Side-chain swaps in a minibinder against a thioesterase domain-containing protein

The target is a thioesterase domain-containing protein from Bacillales.

Target sequence: MTEKHDVRSPFWDHIRIEEIEAHDGQSEIRCEIFQNLLNSAGVVHGGALATLVDASIGSAVRSTLDLSTQTSATVDLNIKYIKAGRGTVLTAKASLAHRGRTLVVGNSEIYDDQQNLVAIGSATFMILKRKQ

Starting binder sequence: MSREYTPEEQRQAAAAMIAASAILAGAGTERLSASQLDELDDVLEEIGAIFPDEDELFEQFSPEEGRRMASDSEEFRRYLERIRAIIAQ

Modelled complex:
Amino acid sequence: MTEKHDVRSPFWDHIRIEEIEAHDGQSEIRCEIFQNLLNSAGVVHGGALATLVDASIGSAVRSTLDLSTQTSATVDLNIKYIKAGRGTVLTAKASLAHRGRTLVVGNSEIYDDQQNLVAIGSATFMILKRKQ
Amino acid sequence: MSREYTPEEQRQAAAAMIAASAILAGAGTERLSASQLDELDDVLEEIGAIFPDEDELFEQFSPEEGRRMASDSEEFRRYLERIRAIIAQ
């Protein structure tokens, strides 16, 4: 039996995001580049890159939560587009610059399969109490 | 020194949390100092302690409705003023 270790949502499946690892406020996620992610110029859509910033930082945040009592929400998302996204796979690596009891600030860098920097992002998350 | 809050006051606190998130969204938190972020975290924790579970927090009000409702309470208006003051340091 294959052990489940990701926290997929239907949207992650739709975009083809895979969590490679997430621990101690750090994460690495991978995203297959396929036709539905491309813009009219044949490069990865800026919206897909923004999604990877949010997903990678979200994974890093989740790695620090007690998921039985806590969840989180994105408050602010910022991205800088460095290079056109091409190739077969994108890798987003995130870490937390600040992790309070409620307020979280994270950073993410997205790389292509030749290790070129494609985008840099940041996000603010709030840690929220789950309904019991 | 916590006190018992009425259901209406708990809703106003939830509204204040929503308004606070909107203030933070425009604040450039990635450029704030560690002490500013710690102070903001303390204020958010104080507000969050007043109302119950937060699963549906952002479904209750728009940011504009949250600010308006929080402004009807001097206590919660002061929380939002504290947040803005910390950001402006």

All structures here are predicted, and every verdict on binding is computed from their interfaces rather than measured.

How does binding look for a binder mutant with A to L at position 25, L to P at position 44, E to L at position 45 and F to R at position 58?

Prediction: Very poor; modelled binding deteriorates sharply, so the starting design remains the current lead. Its L44 rests against target T102, L103 and M126, and its F58 against target A73 and L128. The mutant cannot be placed reliably. Proline may disrupt helix 2, and arginine probably suits a nonpolar patch badly, but neither swap is tested alone.

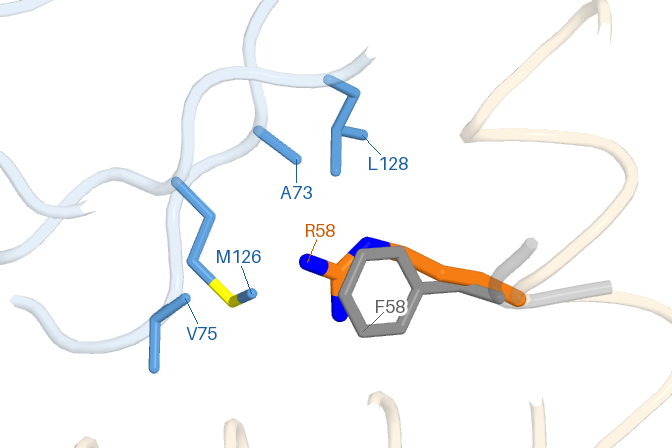
F to R at position 58, overlaid on the earlier pose, with the old side chain gray, the new one orange and target A73, V75, M126 and L128 blue. Each close-up shows one of several predicted models, with close polar atoms joined by dashes; the description keeps to bonds found in a majority of the models.

Does it hurt or help binding to swap M to F at position 17, G to K at position 26, L to N at position 37 and D to T at position 38?

Prediction: It hurts modelled binding greatly. Binder F17 reaches beyond target M126 to T102 and L128, but polar N37 trades leucine's contact with target V105 for L103. Binder E30 also comes near the similarly charged target D76. Weaker hydrophobic packing and repulsion may outweigh the ring's added reach.

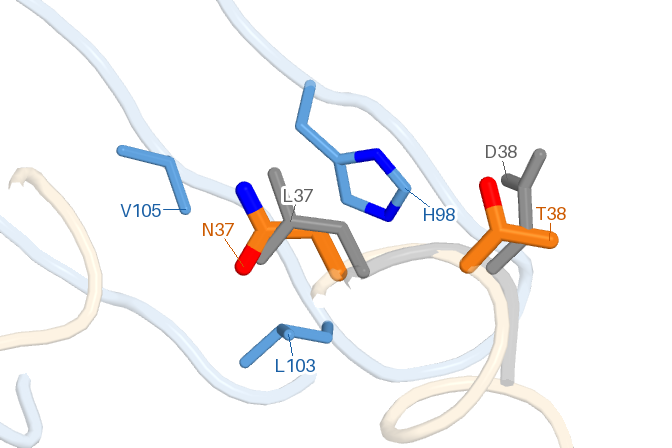
L to N at position 37 and D to T at position 38, beside target H98, L103 and V105.

How does a mutant with D to Y at position 41, E to M at position 45, F to W at position 51 and P to Q at position 52 rank against the current lead?

Prediction: Far below it in expected binding. In the lead, D41 hydrogen-bonds to the backbone of target R101, T102 and L103 and forms a salt bridge with R101, while binder E45 hydrogen-bonds to target T102. Tyrosine and methionine seem unlikely to reproduce this network, though the mutant has no dependable pose to check.

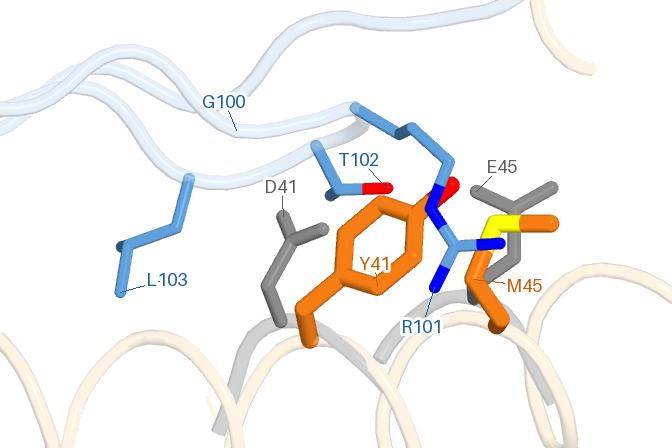
D to Y at position 41 and E to M at position 45, overlaid on the earlier pose near target G100 to L103.

Does binding go down after D to K at position 42, L to N at position 44, D to Q at position 53 and L to I at position 57?

Prediction: Yes, computed binding falls steeply. Reversing the charge at binder position 42 removes a salt bridge to target R101, and N44 keeps target T102 but loses L103 and M126. The binder's E45 and F51 also lose their hydrogen bonds to the target. New contacts from Q53 to target K129 and from I57 to target L128 apparently cannot compensate.

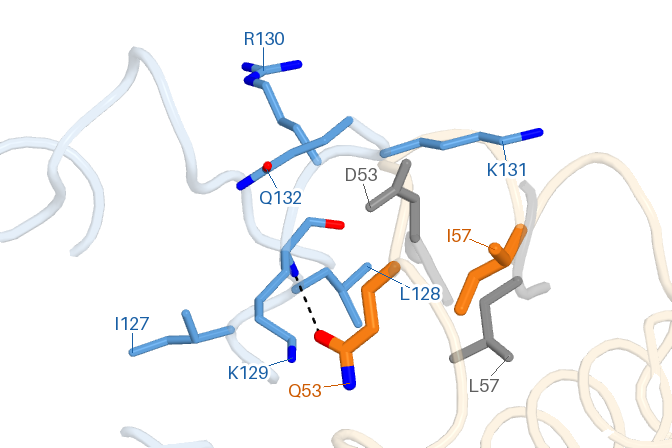
D to Q at position 53 and L to I at position 57, beside target I127 to Q132.

Is affinity gained with S to V at position 21, A to P at position 27, T to Y at position 29 and G to L at position 66?

Prediction: No, predicted affinity is much reduced. The lead's S21 sits against target V75 and its T29 hydrogen-bonds to target T124, while A27 and G66 make no lasting contact. Tyrosine may be too long to keep that bond, and proline may reshape the loop, but the mutant's placement is too uncertain to tell.

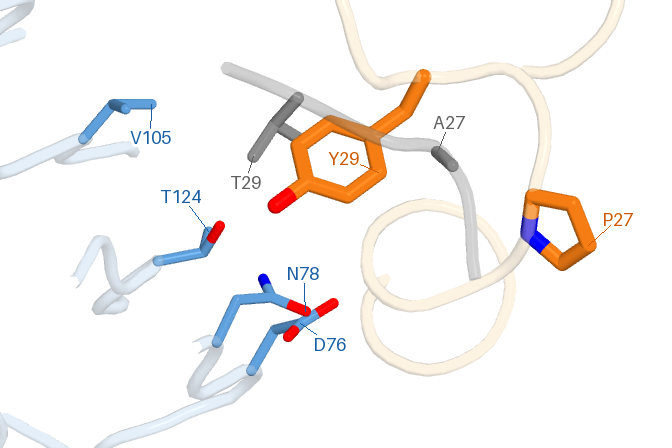
T to Y at position 29 and A to P at position 27, overlaid on the earlier pose near target D76, N78, V105 and T124.

What is the outlook for binding with A to V at position 25, L to K at position 40, D to T at position 41 and E to L at position 54?

Prediction: Poor; modelled binding is far weaker, and no convincing complex forms. The lead's L40 and D41 both lie against target L103, and its E54 against target L128 and K129. Lysine would bring charge to a hydrophobic contact, and threonine lacks the carboxylate that suits the target's backbone amides. Either could contribute.

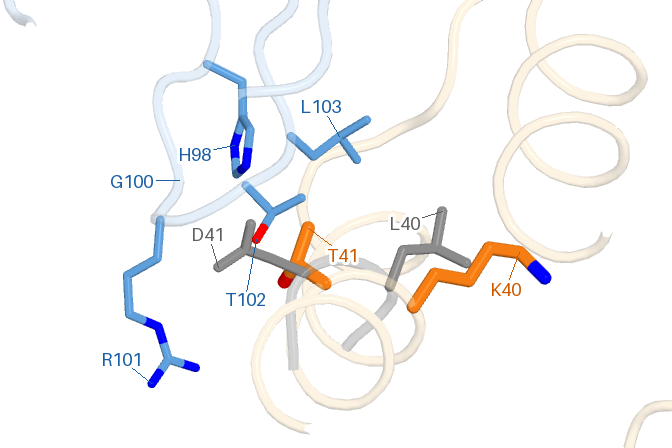
D to T at position 41 and L to K at position 40, overlaid on the earlier pose near target H98 and G100 to L103.

Is binding hurt or helped by S to M at position 21, A to L at position 49, F to L at position 51 and D to N at position 55?

Prediction: Hurt, and the expected loss is large. Binder M21 adds contact with target M126, and L51 keeps the backbone bond to target K129. However, N55 loses target R130 and the hydrogen bond to K131, while binder L40 leaves target L103. These modest shifts do not clearly explain so large a drop.

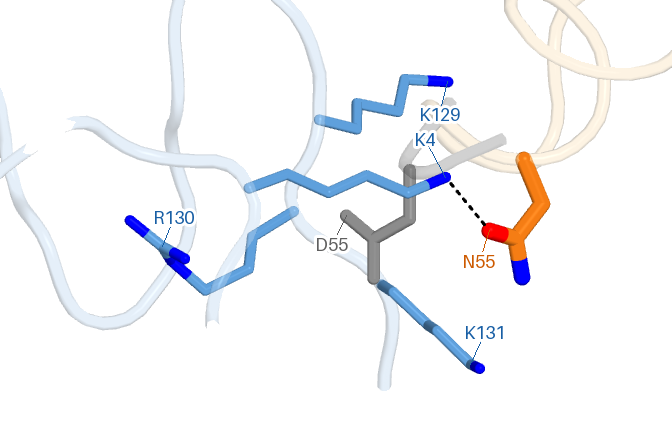
D to N at position 55, beside target K4, K129, R130 and K131.

Where does a mutant with M to L at position 17, E to T at position 45, D to N at position 53 and E to T at position 54 stand against the current lead?

Prediction: Above it in predicted binding, and all four swaps carry forward into the new lead. Binder L17 still meets target M126, T45 preserves the contacts with target R101 and T102, and T54 stays bonded to the target's K129 backbone. Binder N53 gives up target R130 but hydrogen-bonds to the backbone of Q132, and binder D55 gains a backbone bond with target K129. Better pairing along this stretch may explain the gain, though no single swap can be credited.

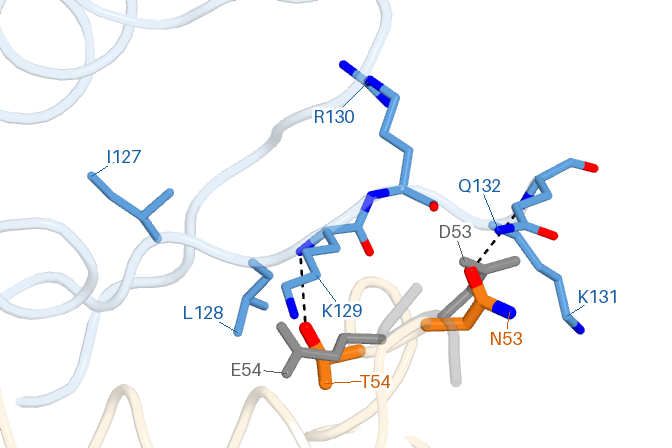
D to N at position 53 and E to T at position 54, beside target I127 to Q132.

Does binding fall with L to Y at position 17, S to D at position 21, D to Y at position 41 and E to V at position 56?

Prediction: Yes, modelled binding drops heavily, leaving no trustworthy pose. The swaps remove the D41 carboxylate that holds the target loop and the E56 charge that pairs with target K131. They also put an acid where the binder faces nonpolar target V75. Each is a plausible cost.

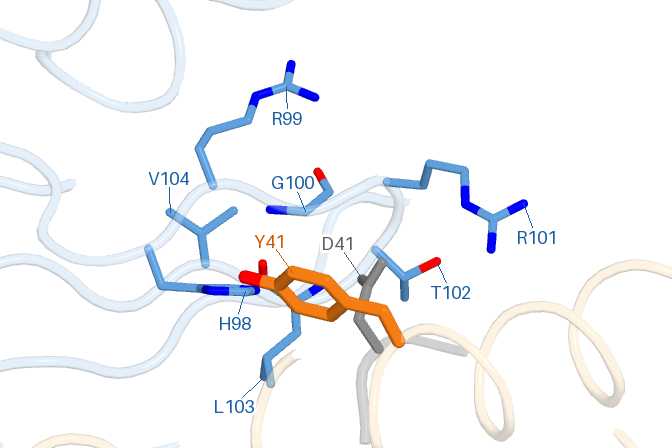
D to Y at position 41, overlaid on the earlier pose near target H98 to V104.

Do L to I at position 17, L to N at position 37, D to L at position 41 and D to E at position 55 raise affinity?

Prediction: No, expected affinity is far lower. The lead's L37 covers target H98 and V105, and its D55 runs beside target K129 to K131. The mutant's own contacts are uncertain, but asparagine offers less hydrophobic surface at position 37, and a leucine side chain at position 41 cannot accept hydrogen bonds.

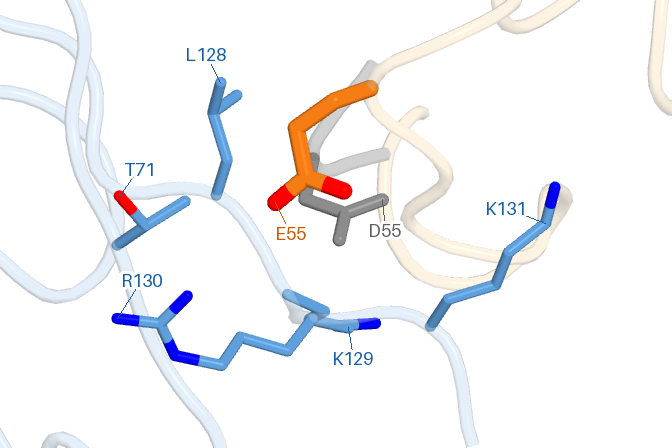
D to E at position 55, overlaid on the earlier pose near target T71 and L128 to K131.

How do D to I at position 41 and D to E at position 55 look for binding?

Prediction: Very poor; computed binding deteriorates greatly, with no reliable docking. Glutamate retains the charge beside target R130 and K131, whereas isoleucine cannot make aspartate's hydrogen bonds to target R101, T102 and L103. Chemistry makes position 41 the likelier cause, although this mutant does not separate the two.

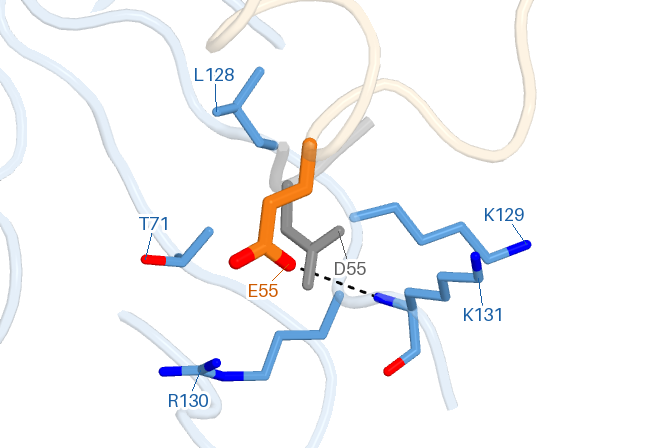
D to E at position 55, with target T71 and L128 to K131.

Does binding suffer or benefit from L to F at position 17, E to Q at position 30, L to E at position 44 and N to Q at position 53?

Prediction: It suffers badly in the model. Binder E44 still meets target T102 and L103, but holding a charge against leucine is probably costly. Binder Q53 moves its hydrogen bond from target Q132 to K129, and binder L40 loses target L103. As before, F17 touches more of the target without rescuing the mutant.

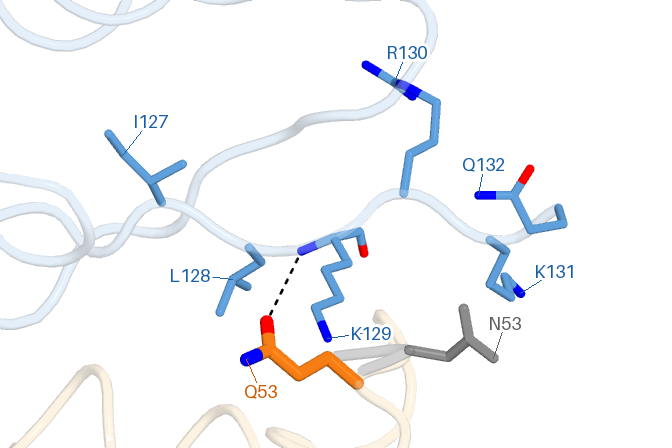
N to Q at position 53, beside target I127 to Q132.

How should A to G at position 22 with E to Q at position 30 be ranked against the current lead?

Prediction: About level in expected binding, so the lead is kept. Binder position 22 has no persistent contact either way, and position 30 only grazes target N78, V105 and S122 as acid or amide. Its charge seems to matter little here.

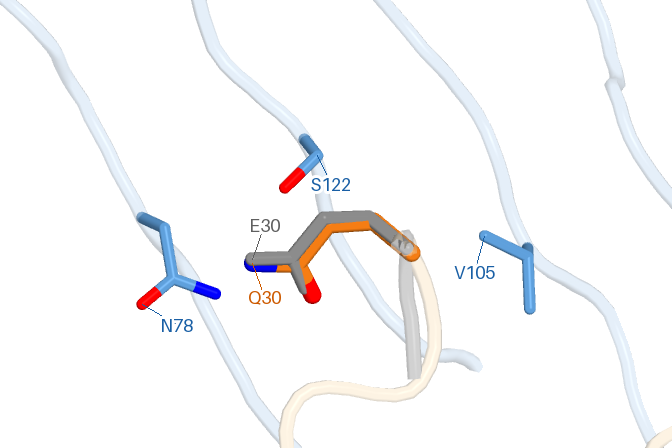
E to Q at position 30, beside target N78, V105 and S122.

Does binding weaken after S to E at position 21 and D to H at position 38?

Prediction: Yes, predicted binding goes down. Binder E21 adds target M126, H38 settles against target H98, and E30 gains a hydrogen bond to target N78, but F58 loses target A73. Placing a carboxylate against the target's nonpolar V75 and M126 may cost more than the new contacts return.

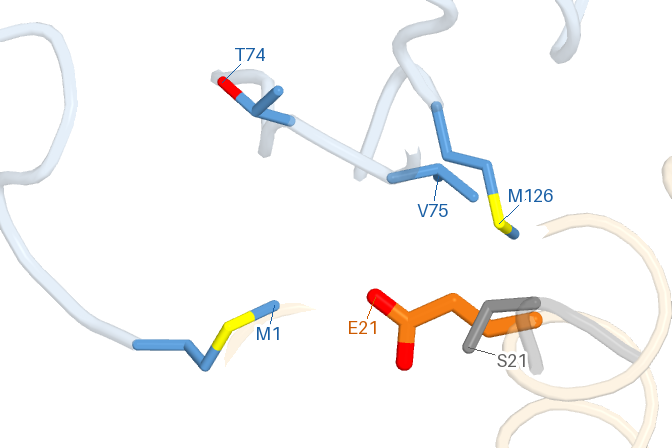
S to E at position 21, beside target M1, T74, V75 and M126.

Is S to T at position 21 with A to Y at position 25 a gain in affinity?

Prediction: No, it reduces modelled affinity. Binder T21 keeps target V75, and Y25 presses on target D76, which alanine only brushes. Meanwhile binder L40 loses target L103, so extra bulk on helix 1 may shift how helix 2 sits.

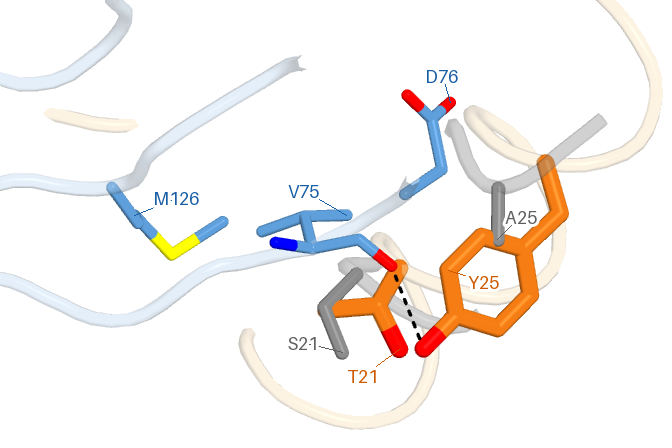
S to T at position 21 and A to Y at position 25, beside target V75, D76 and M126.

How does binding look with D to S at position 38 and D to S at position 55?

Prediction: Unremarkable; computed binding is roughly unchanged, and neither swap is kept. Binder position 38 still only skims target H98. Binder S55 loses target R130 and K131, but retains backbone pairing with K129 and adds a hydrogen bond to that backbone, which may offset the loss.

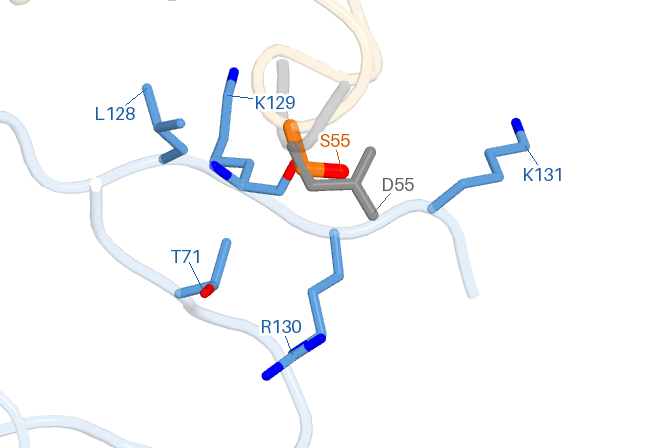
D to S at position 55, beside target T71 and L128 to K131.

Do L to H at position 37, D to W at position 41, D to Y at position 42 and G to W at position 48 hurt or help binding?

Prediction: They hurt predicted binding severely, and no credible pose emerges. In the lead, these helix 2 residues touch target H98 and V105, hold the loop around R101, pair with its charge and bond to K129. Large rings would remove both acids and probably crowd this closely fitted face.

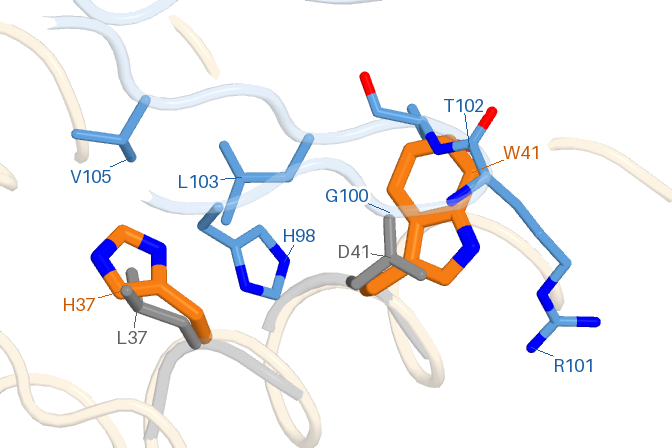
D to W at position 41 and L to H at position 37, overlaid on the earlier pose near target H98, G100 to L103 and V105.

Where does F to V at position 51 with D to E at position 55 rank against the current lead?

Prediction: Above it in modelled binding, and both swaps are kept. The lead's F51 has no stable contact, whereas V51 restores a backbone hydrogen bond to target K129. The longer E55 forms a salt bridge with target R130 while staying bonded to the K129 and K131 backbone. Either swap may drive the gain. The result also suggests that earlier mutants containing E55 suffer from their other swaps, notably at position 41.

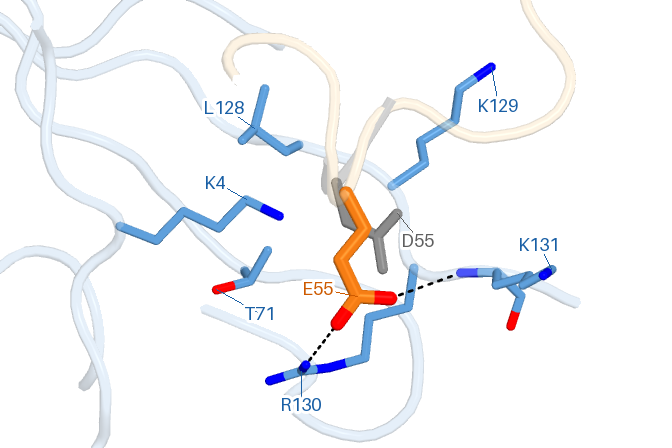
D to E at position 55, beside target K4, T71 and L128 to K131.

This mutant is the best design overall and is predicted to bind better than the start, from which it differs by L17, T45, V51, N53, T54 and E55.

Final binder sequence: MSREYTPEEQRQAAAALIAASAILAGAGTERLSASQLDELDDVLTEIGAIVPNTEELFEQFSPEEGRRMASDSEEFRRYLERIRAIIAQ

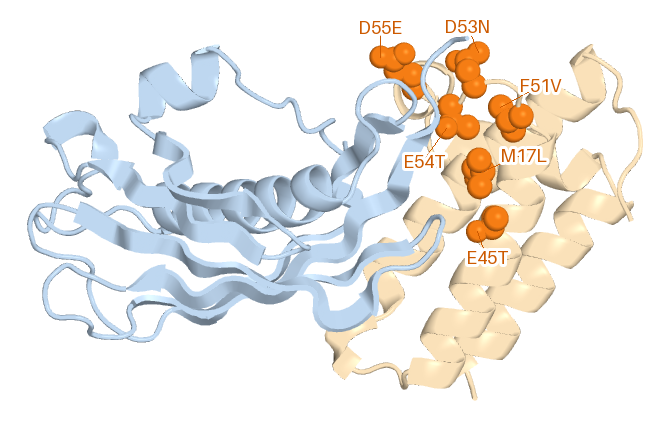
The final complex, with the target pale blue, the binder pale orange and side chains that differ from the start as orange spheres.

Against this target, the predictions favor a helix 2 that combines polar anchors with hydrophobic packing. Binder D41 holds the backbone of target R101 to L103, D42 pairs with target R101, and T45 hydrogen-bonds to target T102. Leucines at binder positions 37, 40 and 44 cover target H98, T102, L103 and V105. Every mutant replacing D41 or one of these leucines fares far worse, though always alongside other swaps.

They also favor a binder loop that follows the backbone of target K129 to K131, with G48 just before it, valine at 51, neutral polar residues at 53 and 54, and glutamate at 55 reaching target R130. Binder F58 supplies a nonpolar ring for target A73 and L128, small S21 fits against target V75, and T29 bonds to target T124.

The predictions argue against charge at the nonpolar contacts, proline or large rings on the binding face of helix 2, and added bulk at binder positions 21 and 25. Extra contact alone is a poor guide, since several mutants touch new target residues and are still expected to bind less well.